# Reading a nanobody interface with surface-adhesin protein E

The starting design is a 123-residue nanobody that sits against bacterial surface-adhesin protein E, mainly through its CDR2 and CDR3 loops.

Starting binder: EVQLVESGGGLVQPGGSLRLSCAASGFTFSSFFMGWFRQAPGQEREFVALIDENGRNTDYSDSARGRFTISRDNAKNTVYLQMNSLKPEDTGVYFCAASIDFSFGIPELYEYWGQGTQVTVSS

Target: MKKIILTLSLGLLTACSAQIQKAEQNDMKLAPPTDVRSGYIRLVKNVNYYIDSESIWVDNQEPQIVHFDAVVNLDKGLYVYPEPKRYARSVRQYKILNCANYHLTQVRTDFYDEFWGQGLRAAPKKQKKHTLSLTPDTTLYNAAQIICANYGKAFSVDKK

Predicted complex (target, then binder):
């Protein structure tokens, strides 16, 4: 993010951007909250990627399957709404975790105009589901272990 | 301090090859997915390739699939992009980026970014 503040004017002469309206829209700098919202879990210090613990639920038919949302607070506004001045401040990624084999599927990604995956949802950007096998001793694998230990009732029976 | 430093760009004729490198420091490289993006003048950054933490899973944009190969060396904290059969439309600035999740296709979900390296394919 460049030092361009919220508003710039058009039409300046040099290679250096001045206050132009287009540059302001492309460089809408955000200040993501530094205090973590209740119910959100930060995985890496100073990284605005969180797990929304209130979004966690065990699948009704497959108790090894846990659904949860990851939330990213953006440091740059994303213009994805029909209104030209509205911008996304956060993203919510919908995840399916298989606690039996540690496969993680990203189902969909939605944009939100408030931090913490709140506010007005933008139409989902089309993308394919993506499933991968989590790698032991990585940040995301360790987070998955915690989720599976605390939210998968079938896991509690199987493991203990 | 987190740093991602790309190298290996340059001028090449159509049909030629280049290998880009991105050296990482200041974070636990083996816990991050790495990606390559590119940006042509006047266009938005577009996804090129993604690799997971241990190199087991990769993904590519349609334009890169079959011609480009992403790889990584966790002992050297480095991610690579081997680009073969280069075309003029591959011209642009290539950036490496890091995310703790598979966030391909959405540049705003990548936490760390390099400064970029220029690739020019011209006859």
């Amino acid at each position: 993010m460049k030092k361009i503040i919220l508003t710039l004017s058009l039409g300046l002469l040099t290679a250096c951007s001045a206050q132009i309206q287009k540059a302001e829209q492309n460089d809408m700098k955000l200040a993501p909250p530094t205090d973590v919202r209740s119910g959100y879990i930060r995985l890496v210090k100073n990284v605005n990627y969180y797990i929304d613990s209130e979004s966690i639920w065990v699948d009704n038919q497959e108790p090894q399957i846990v659904h949860f949302d990851a939330v990213v607070n953006l440091d740059k506004g994303l213009y994805v709404y029909p209104e030209p001045k509205r911008y996304a401040r956060s993203v919510r990624q919908y995840k399916i975790l298989n606690c039996a084999n540690y496969h993680l599927t990203q189902v969909r990604t939605d944009f939100y105009d408030e931090f913490w995956g709140q506010g007005l949802r933008a139409a989902p950007k089309k993308q394919k589901k993506h499933t991968l096998s989590l790698t032991p001793d990585t940040t995301l694998y360790n987070a998955a272990q915690i989720i599976c230990a605390n939210y998968g009732k079938a896991f509690s029976v199987d493991k203990k | 301090e987190v740093q991602l430093v790309e190298s290996g760009g340059g001028l090449v004729q159509p049909g030629g090859s280049l290998r880009l490198s991105c050296a990482a420091s200041g974070f636990t490289f083996s816990s991050f997915f790495m990606g390559w993006f590119r940006q042509a003048p006047g266009q938005e950054r577009e996804f090129v390739a993604l690799i997971d933490e241990n190199g087991r899973n990769t993904d590519y944009s349609d334009s890169a699939r079959g011609r480009f190969t992403i790889s990584r060396d966790n002992a050297k904290n480095t991610v690579y992009l081997q680009m073969n059969s280069l075309k003029p439309e591959d011209t642009g600035v290539y950036f490496c980026a890091a995310s703790i999740d598979f966030s391909f296709g959405i540049p705003e979900l990548y936490e760390y970014w390099g400064q970029g390296t220029q690739v020019t394919v011209s006859s």

Numbering is sequential along each chain, not by antibody convention. Every structure and binding outcome here is computed rather than measured.

In CDR3, binder Asp101 hydrogen-bonds to target Tyr49 and forms a salt bridge with target Lys95, while binder Leu109 rests on target Val72 and Val91. CDR2 lies along target residues 132–138. Each variant is compared with its parent, the best design so far.

## I100F

Binder Ile100, in CDR3, nestles against target Leu43, Val44 and Tyr49. Is I100F harmful or helpful?

Very harmful, the prediction suggests. The variant cannot be placed reliably, perhaps because the larger, rigid ring does not fit where isoleucine did.

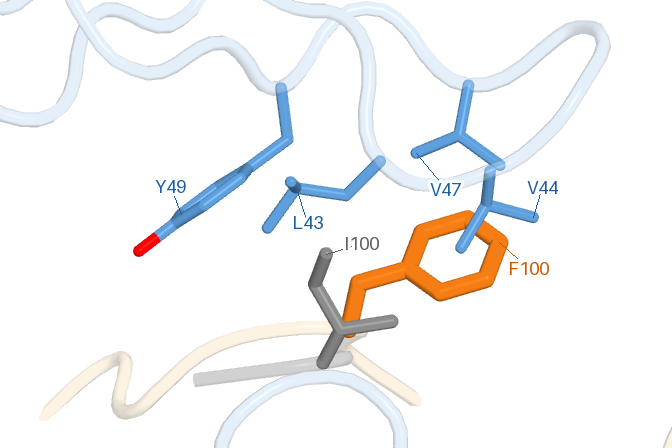
I100F overlaid on the parent's pose, with the old side chain gray, the new orange, and target Leu43, Val44, Val47 and Tyr49 blue. Only one of the repeated predictions is pictured each time, with dashes for its possible hydrogen bonds; only those that persist from model to model count as bonds in the text.

## Y112L

Binder Tyr112, in CDR3, grazes target Val47. What would you anticipate from Y112L?

A predicted decline. Leucine makes no lasting target contact, although binder Ser31 gains a hydrogen bond to target Thr139. The tyrosine ring may help support the loop.

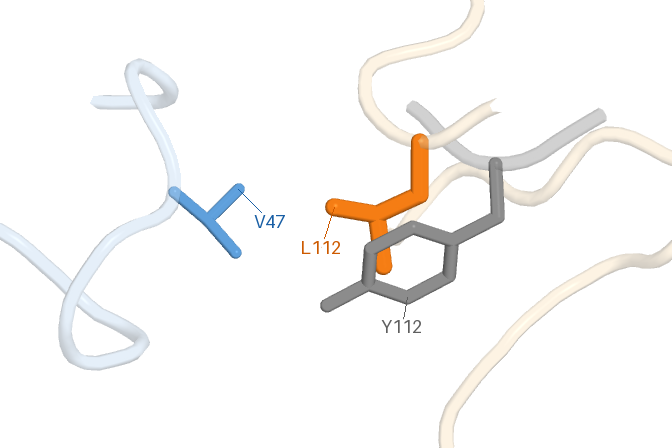
Y112L beside target Val47.

## I106L

Binder Ile106, in CDR3, rests on target Thr109. I106L: keep or toss?

Either, since predicted binding hardly moves; the parent stays. Leucine meets the same threonine, so branching seems unimportant here.

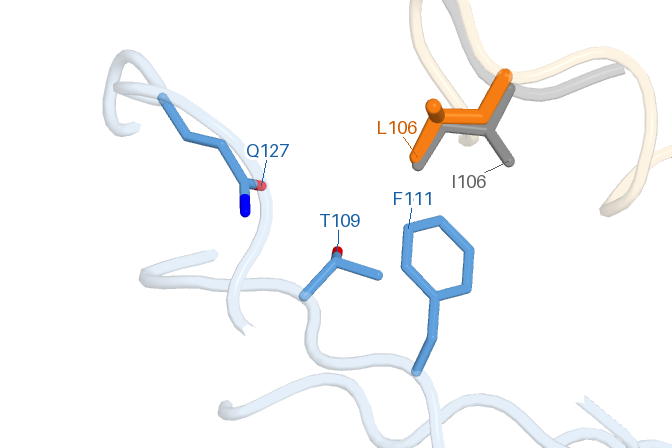
I106L near target Thr109, Phe111 and Gln127.

## E53Y and D59L

In CDR2, binder Glu53 lies against target Thr138, and binder Asp59 brushes target His130. True or false: E53Y with D59L would favor binding.

False; predicted binding is far worse. Neither new side chain holds a contact, and the pose shifts. Binder Phe104 leaves target His130, while binder Phe102 gains a backbone hydrogen bond to target Gln93. Either substitution could be responsible.

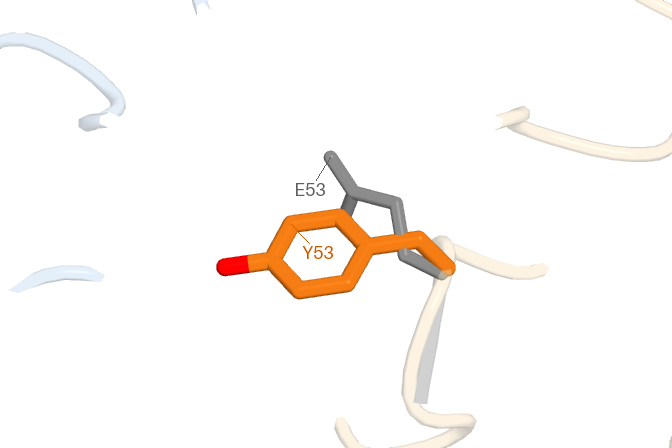
E53Y, with the parent overlaid on the new pose and no target residue close enough to draw.

## E53R and N54H

Binder Glu53 touches target Thr138, and its neighbor Asn54 hydrogen-bonds to target Thr135. What word describes the binding consequence of E53R with N54H?

Decline, predicted to be large. No dependable pose emerges. Added bulk or the reversed charge might disrupt this edge of the interface.

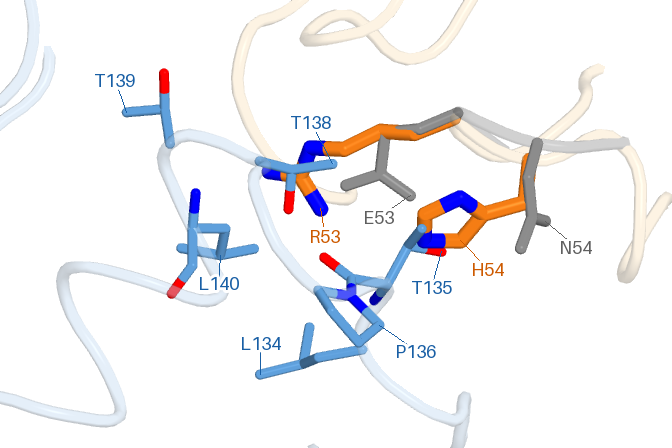
E53R and N54H overlaid on the parent's pose, near target Thr135 and Thr138.

## S103D

Binder Ser103, in CDR3, just reaches target Gln93. True or false: with S103D, the binder no longer binds as well as its parent.

False; it is predicted to bind about as well, and the parent stays. Aspartate hydrogen-bonds to target Gln93 and Thr109, and in the shifted pose binder Phe33 and Phe102 meet target Leu140. The cost of stripping water from a carboxylate may offset these gains.

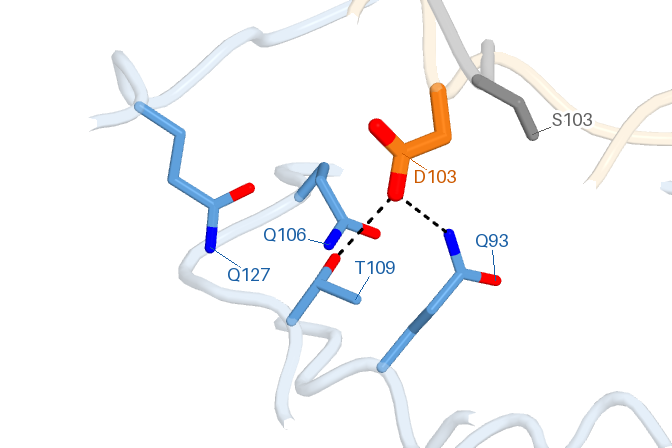
S103D near target Gln93, Gln106 and Thr109.

## I106Y

Binder Ile106 contacts target Thr109. Is the larger substitution I106Y harmful or helpful?

Neither, by prediction, so isoleucine remains. Tyrosine reaches target Phe111 and Pro124, and binder Phe104 meets target Lys128. However, binder Arg65 also approaches that lysine, and repulsion may cancel the added packing.

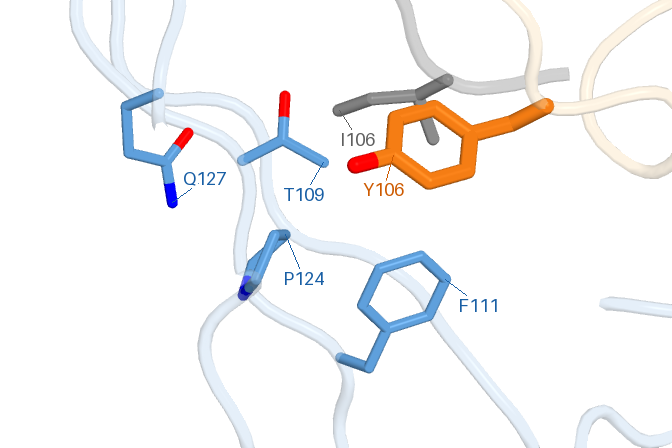
I106Y near target Thr109, Phe111 and Pro124.

## E108D

Binder Glu108, in CDR3, leans on target Leu78. If you tried E108D, what would you expect?

Essentially no predicted change, and the parent stands. Aspartate preserves both charge and contact, suggesting that length matters little.

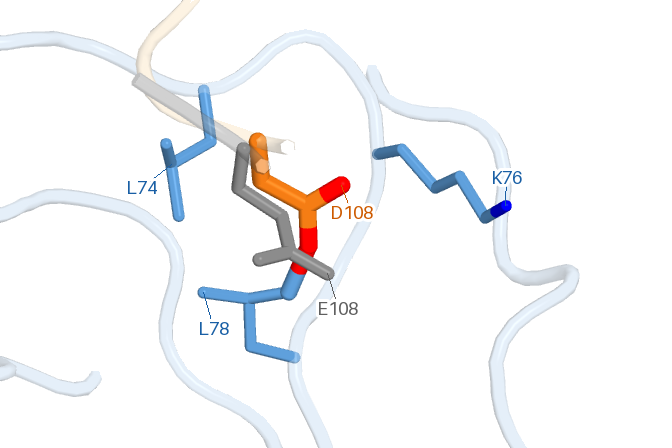
E108D near target Leu74, Lys76 and Leu78.

## N54S and E108Q

Binder Asn54 hydrogen-bonds to target Thr135, while binder Glu108 touches target Leu78. N54S with E108Q: keep or toss?

Keep; predicted binding improves, and this becomes the parent. The pose shifts, with binder Ser54 only grazing target Thr135 and binder Gln108 contacting target Lys76 and Leu78. A neutral amide may suit the leucine's surroundings, but neither substitution can be credited alone.

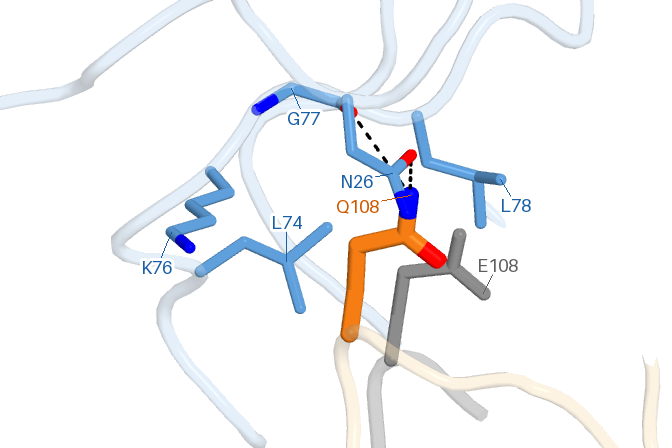
E108Q near target Lys76 and Leu78.

## E111Q

Binder Glu111, in CDR3, sits against target Val47. True or false: relative to the parent, E111Q would favor binding.

True, as modelled, and it is carried forward. Glutamine keeps the valine contact, and binder Phe104 gains one with target Gln106. With size nearly unchanged, removing charge beside a nonpolar residue is the likely benefit.

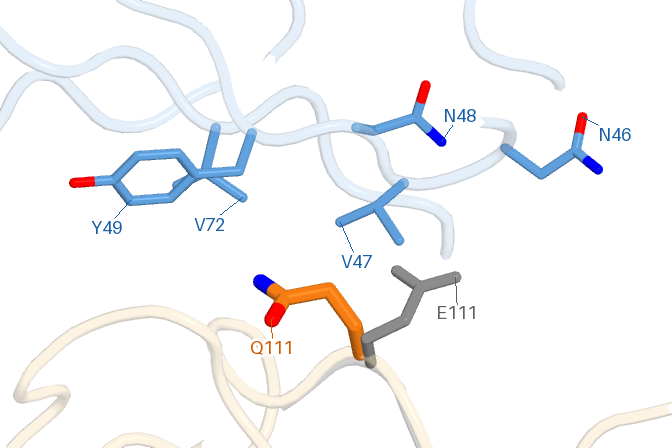
E111Q near target Val47, Tyr49 and Val72.

## S54N and Q111I

Binder Ser54 skims target Thr135, and binder Gln111 touches target Val47. What follows for binding from S54N with Q111I?

Decline, and a steep one in the prediction. Both new residues contact those same partners, but the pose shifts and binder Ser31 loses its hydrogen bond to the backbone of target Thr139. Branched isoleucine may fit poorly, or restoring asparagine may undo an earlier gain.

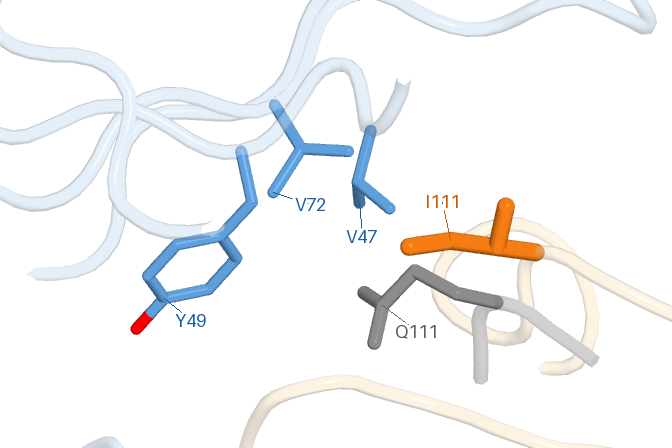
Q111I near target Val47, Tyr49 and Val72.

## S31L

Binder Ser31, in CDR1, hydrogen-bonds to both backbone and side chain of target Thr139. True or false: with S31L, the binder no longer matches its parent.

True; it is predicted to bind less well. Leucine only brushes the threonine, probably because it lacks serine's hydroxyl. The pose shifts and binder Asp101 leaves target Leu140. New contacts, including binder Phe33 with target Leu140, apparently do not compensate.

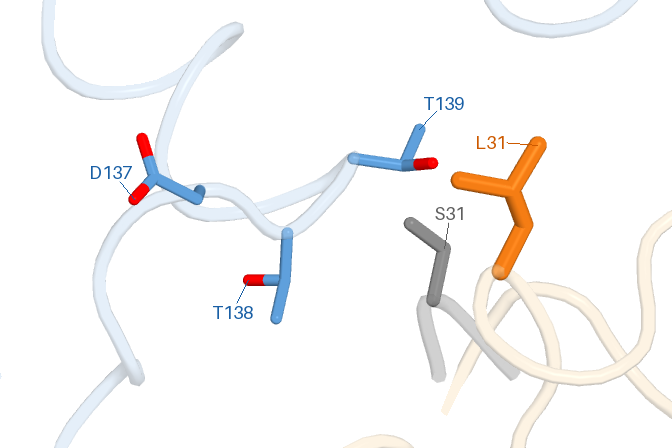
S31L near target Asp137, Thr138 and Thr139.

## S31D

Binder Ser31 bonds to target Thr139 without carrying a charge. Is S31D harmful or helpful?

Harmful, by prediction. Aspartate keeps the hydrogen bonds and binder Ser54 gains one to target Thr135, but binder Phe104 loses target Gln106. Negative charge near target Asp137 may be unwelcome, though the contacts do not settle this.

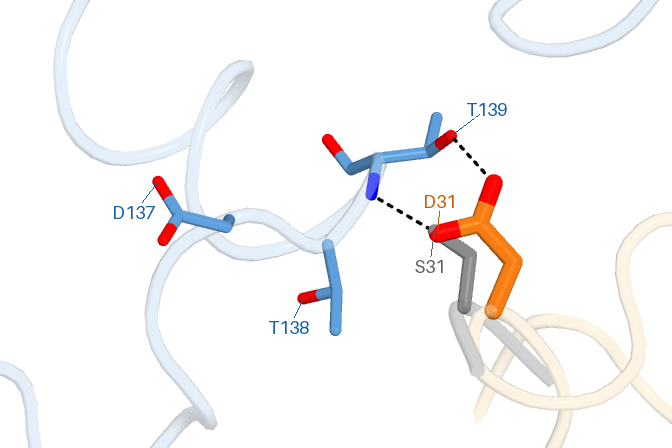
S31D near target Asp137, Thr138 and Thr139.

## S31D and F104G

Binder Ser31 engages target Thr139, while binder Phe104, in CDR3, lies across target Gln106, Lys128 and His130. What would you anticipate from S31D with F104G?

Essentially no predicted change, so the parent stays. Aspartate keeps the hydrogen bonds and presses against target Thr138 and Thr139. Glycine gives up the ring's contacts, but binder Phe102 gains a backbone hydrogen bond to target Gln93. Since S31D alone scores worse, glycine seems to compensate, perhaps by letting the loop relax.

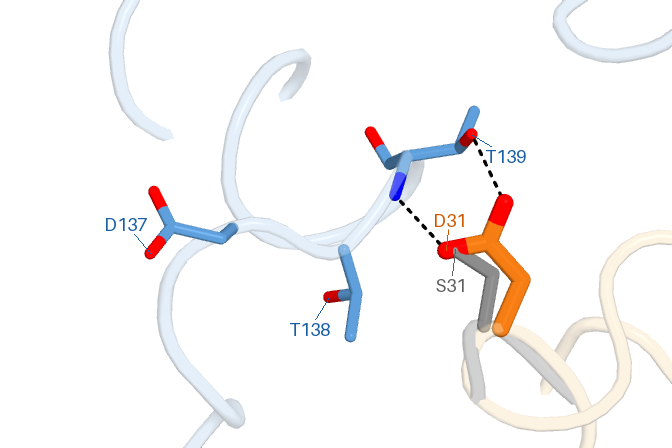
S31D in the double variant, near target Thr138 and Thr139.

## F102W

Binder Phe102, in CDR3, now rests on target His130. F102W: keep or toss?

Keep; computed binding improves, making this the parent. Tryptophan spans target His130 and Leu132, its broader ring probably covering this surface better. Binder Ser31 and Phe33 gain packing against target Thr139 and Leu140 respectively, and binder Arg56 hydrogen-bonds to the backbone of target Ser133.

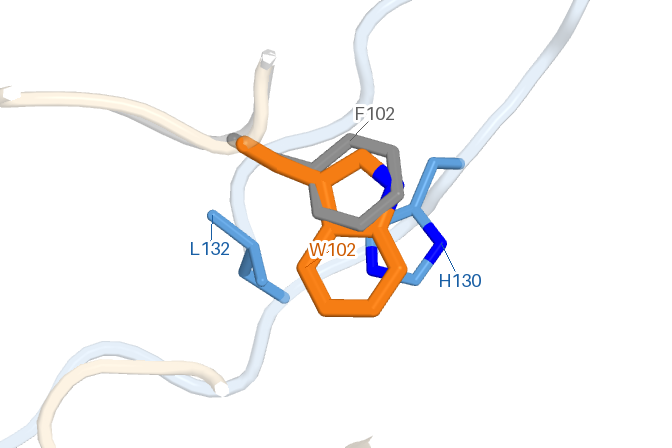
F102W beside target His130 and Leu132.

## E53S

Binder Glu53 now contacts target Thr135 and Thr138. True or false: E53S would favor binding.

False; predicted binding is about the same, and glutamate stays. Serine scarcely reaches target Thr138, suggesting that the longer side chain's contacts contribute little.

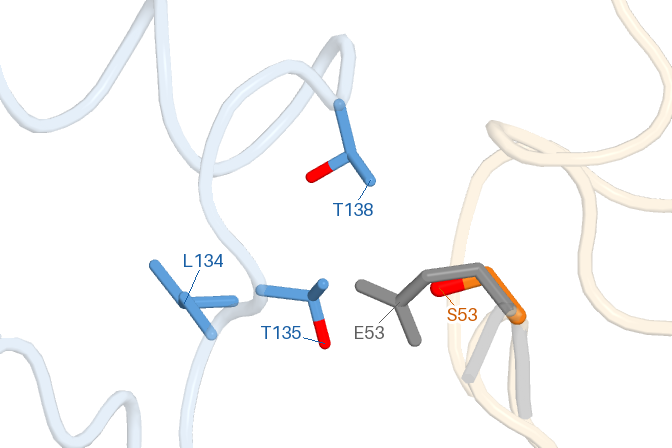
E53S near target Leu134, Thr135 and Thr138.

## S31D and F104H

Binder Ser31 meets target Thr138 and Thr139, and binder Phe104 covers target Gln106, Lys128 and His130. Which word sums up binding after S31D with F104H?

Decline, as predicted. Aspartate retains the hydrogen bonds, but histidine finds no stable contact. Binder Tyr112 leaves target Val47, while binder Asn57 gains target Leu132. The aspartate alone might explain the decline.

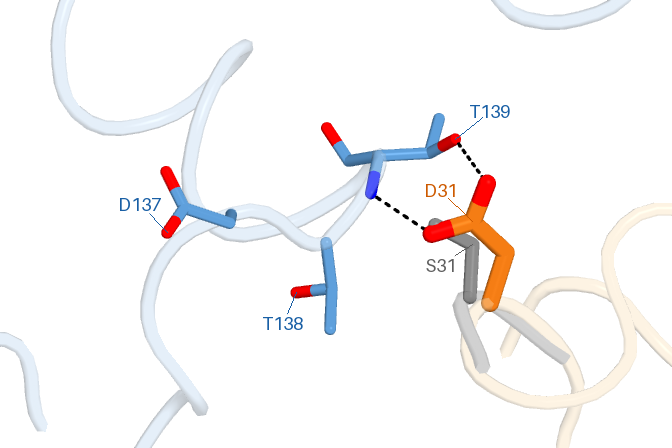
S31D beside target Asp137, Thr138 and Thr139.

## What this target wants

The best design carries N54S, F102W, E108Q and E111Q. It has a confidently modelled interface and is predicted to bind far better than the start.

Final binder: EVQLVESGGGLVQPGGSLRLSCAASGFTFSSFFMGWFRQAPGQEREFVALIDESGRNTDYSDSARGRFTISRDNAKNTVYLQMNSLKPEDTGVYFCAASIDWSFGIPQLYQYWGQGTQVTVSS

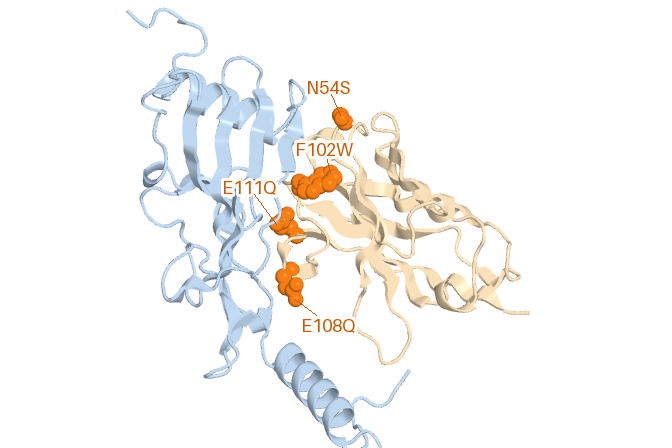
The final complex, with the target pale blue, the binder pale orange and the changed side chains as orange spheres.

The predictions favor an interface carried by binder CDR3: isoleucine at 100 against target Val44 and Tyr49, tryptophan at 102 across target His130 and Leu132, and neutral glutamine at 111 beside target Val47. Binder Gln108 and Ser54 are favored as a pair. Small, uncharged binder Ser31 suits target Thr139, and tyrosine is preferred to leucine at binder position 112. Binder Asp101 and Leu109 retain their salt bridge and hydrophobic packing, though neither is varied.

Binder positions 103 and 106 tolerate the substitutions tried, as position 53 does serine. The predictions disfavor phenylalanine at 100, leucine or aspartate alone at 31, bulky paired substitutions in CDR2, and Q111I combined with S54N. Extra contacts by themselves do not ensure better predicted binding.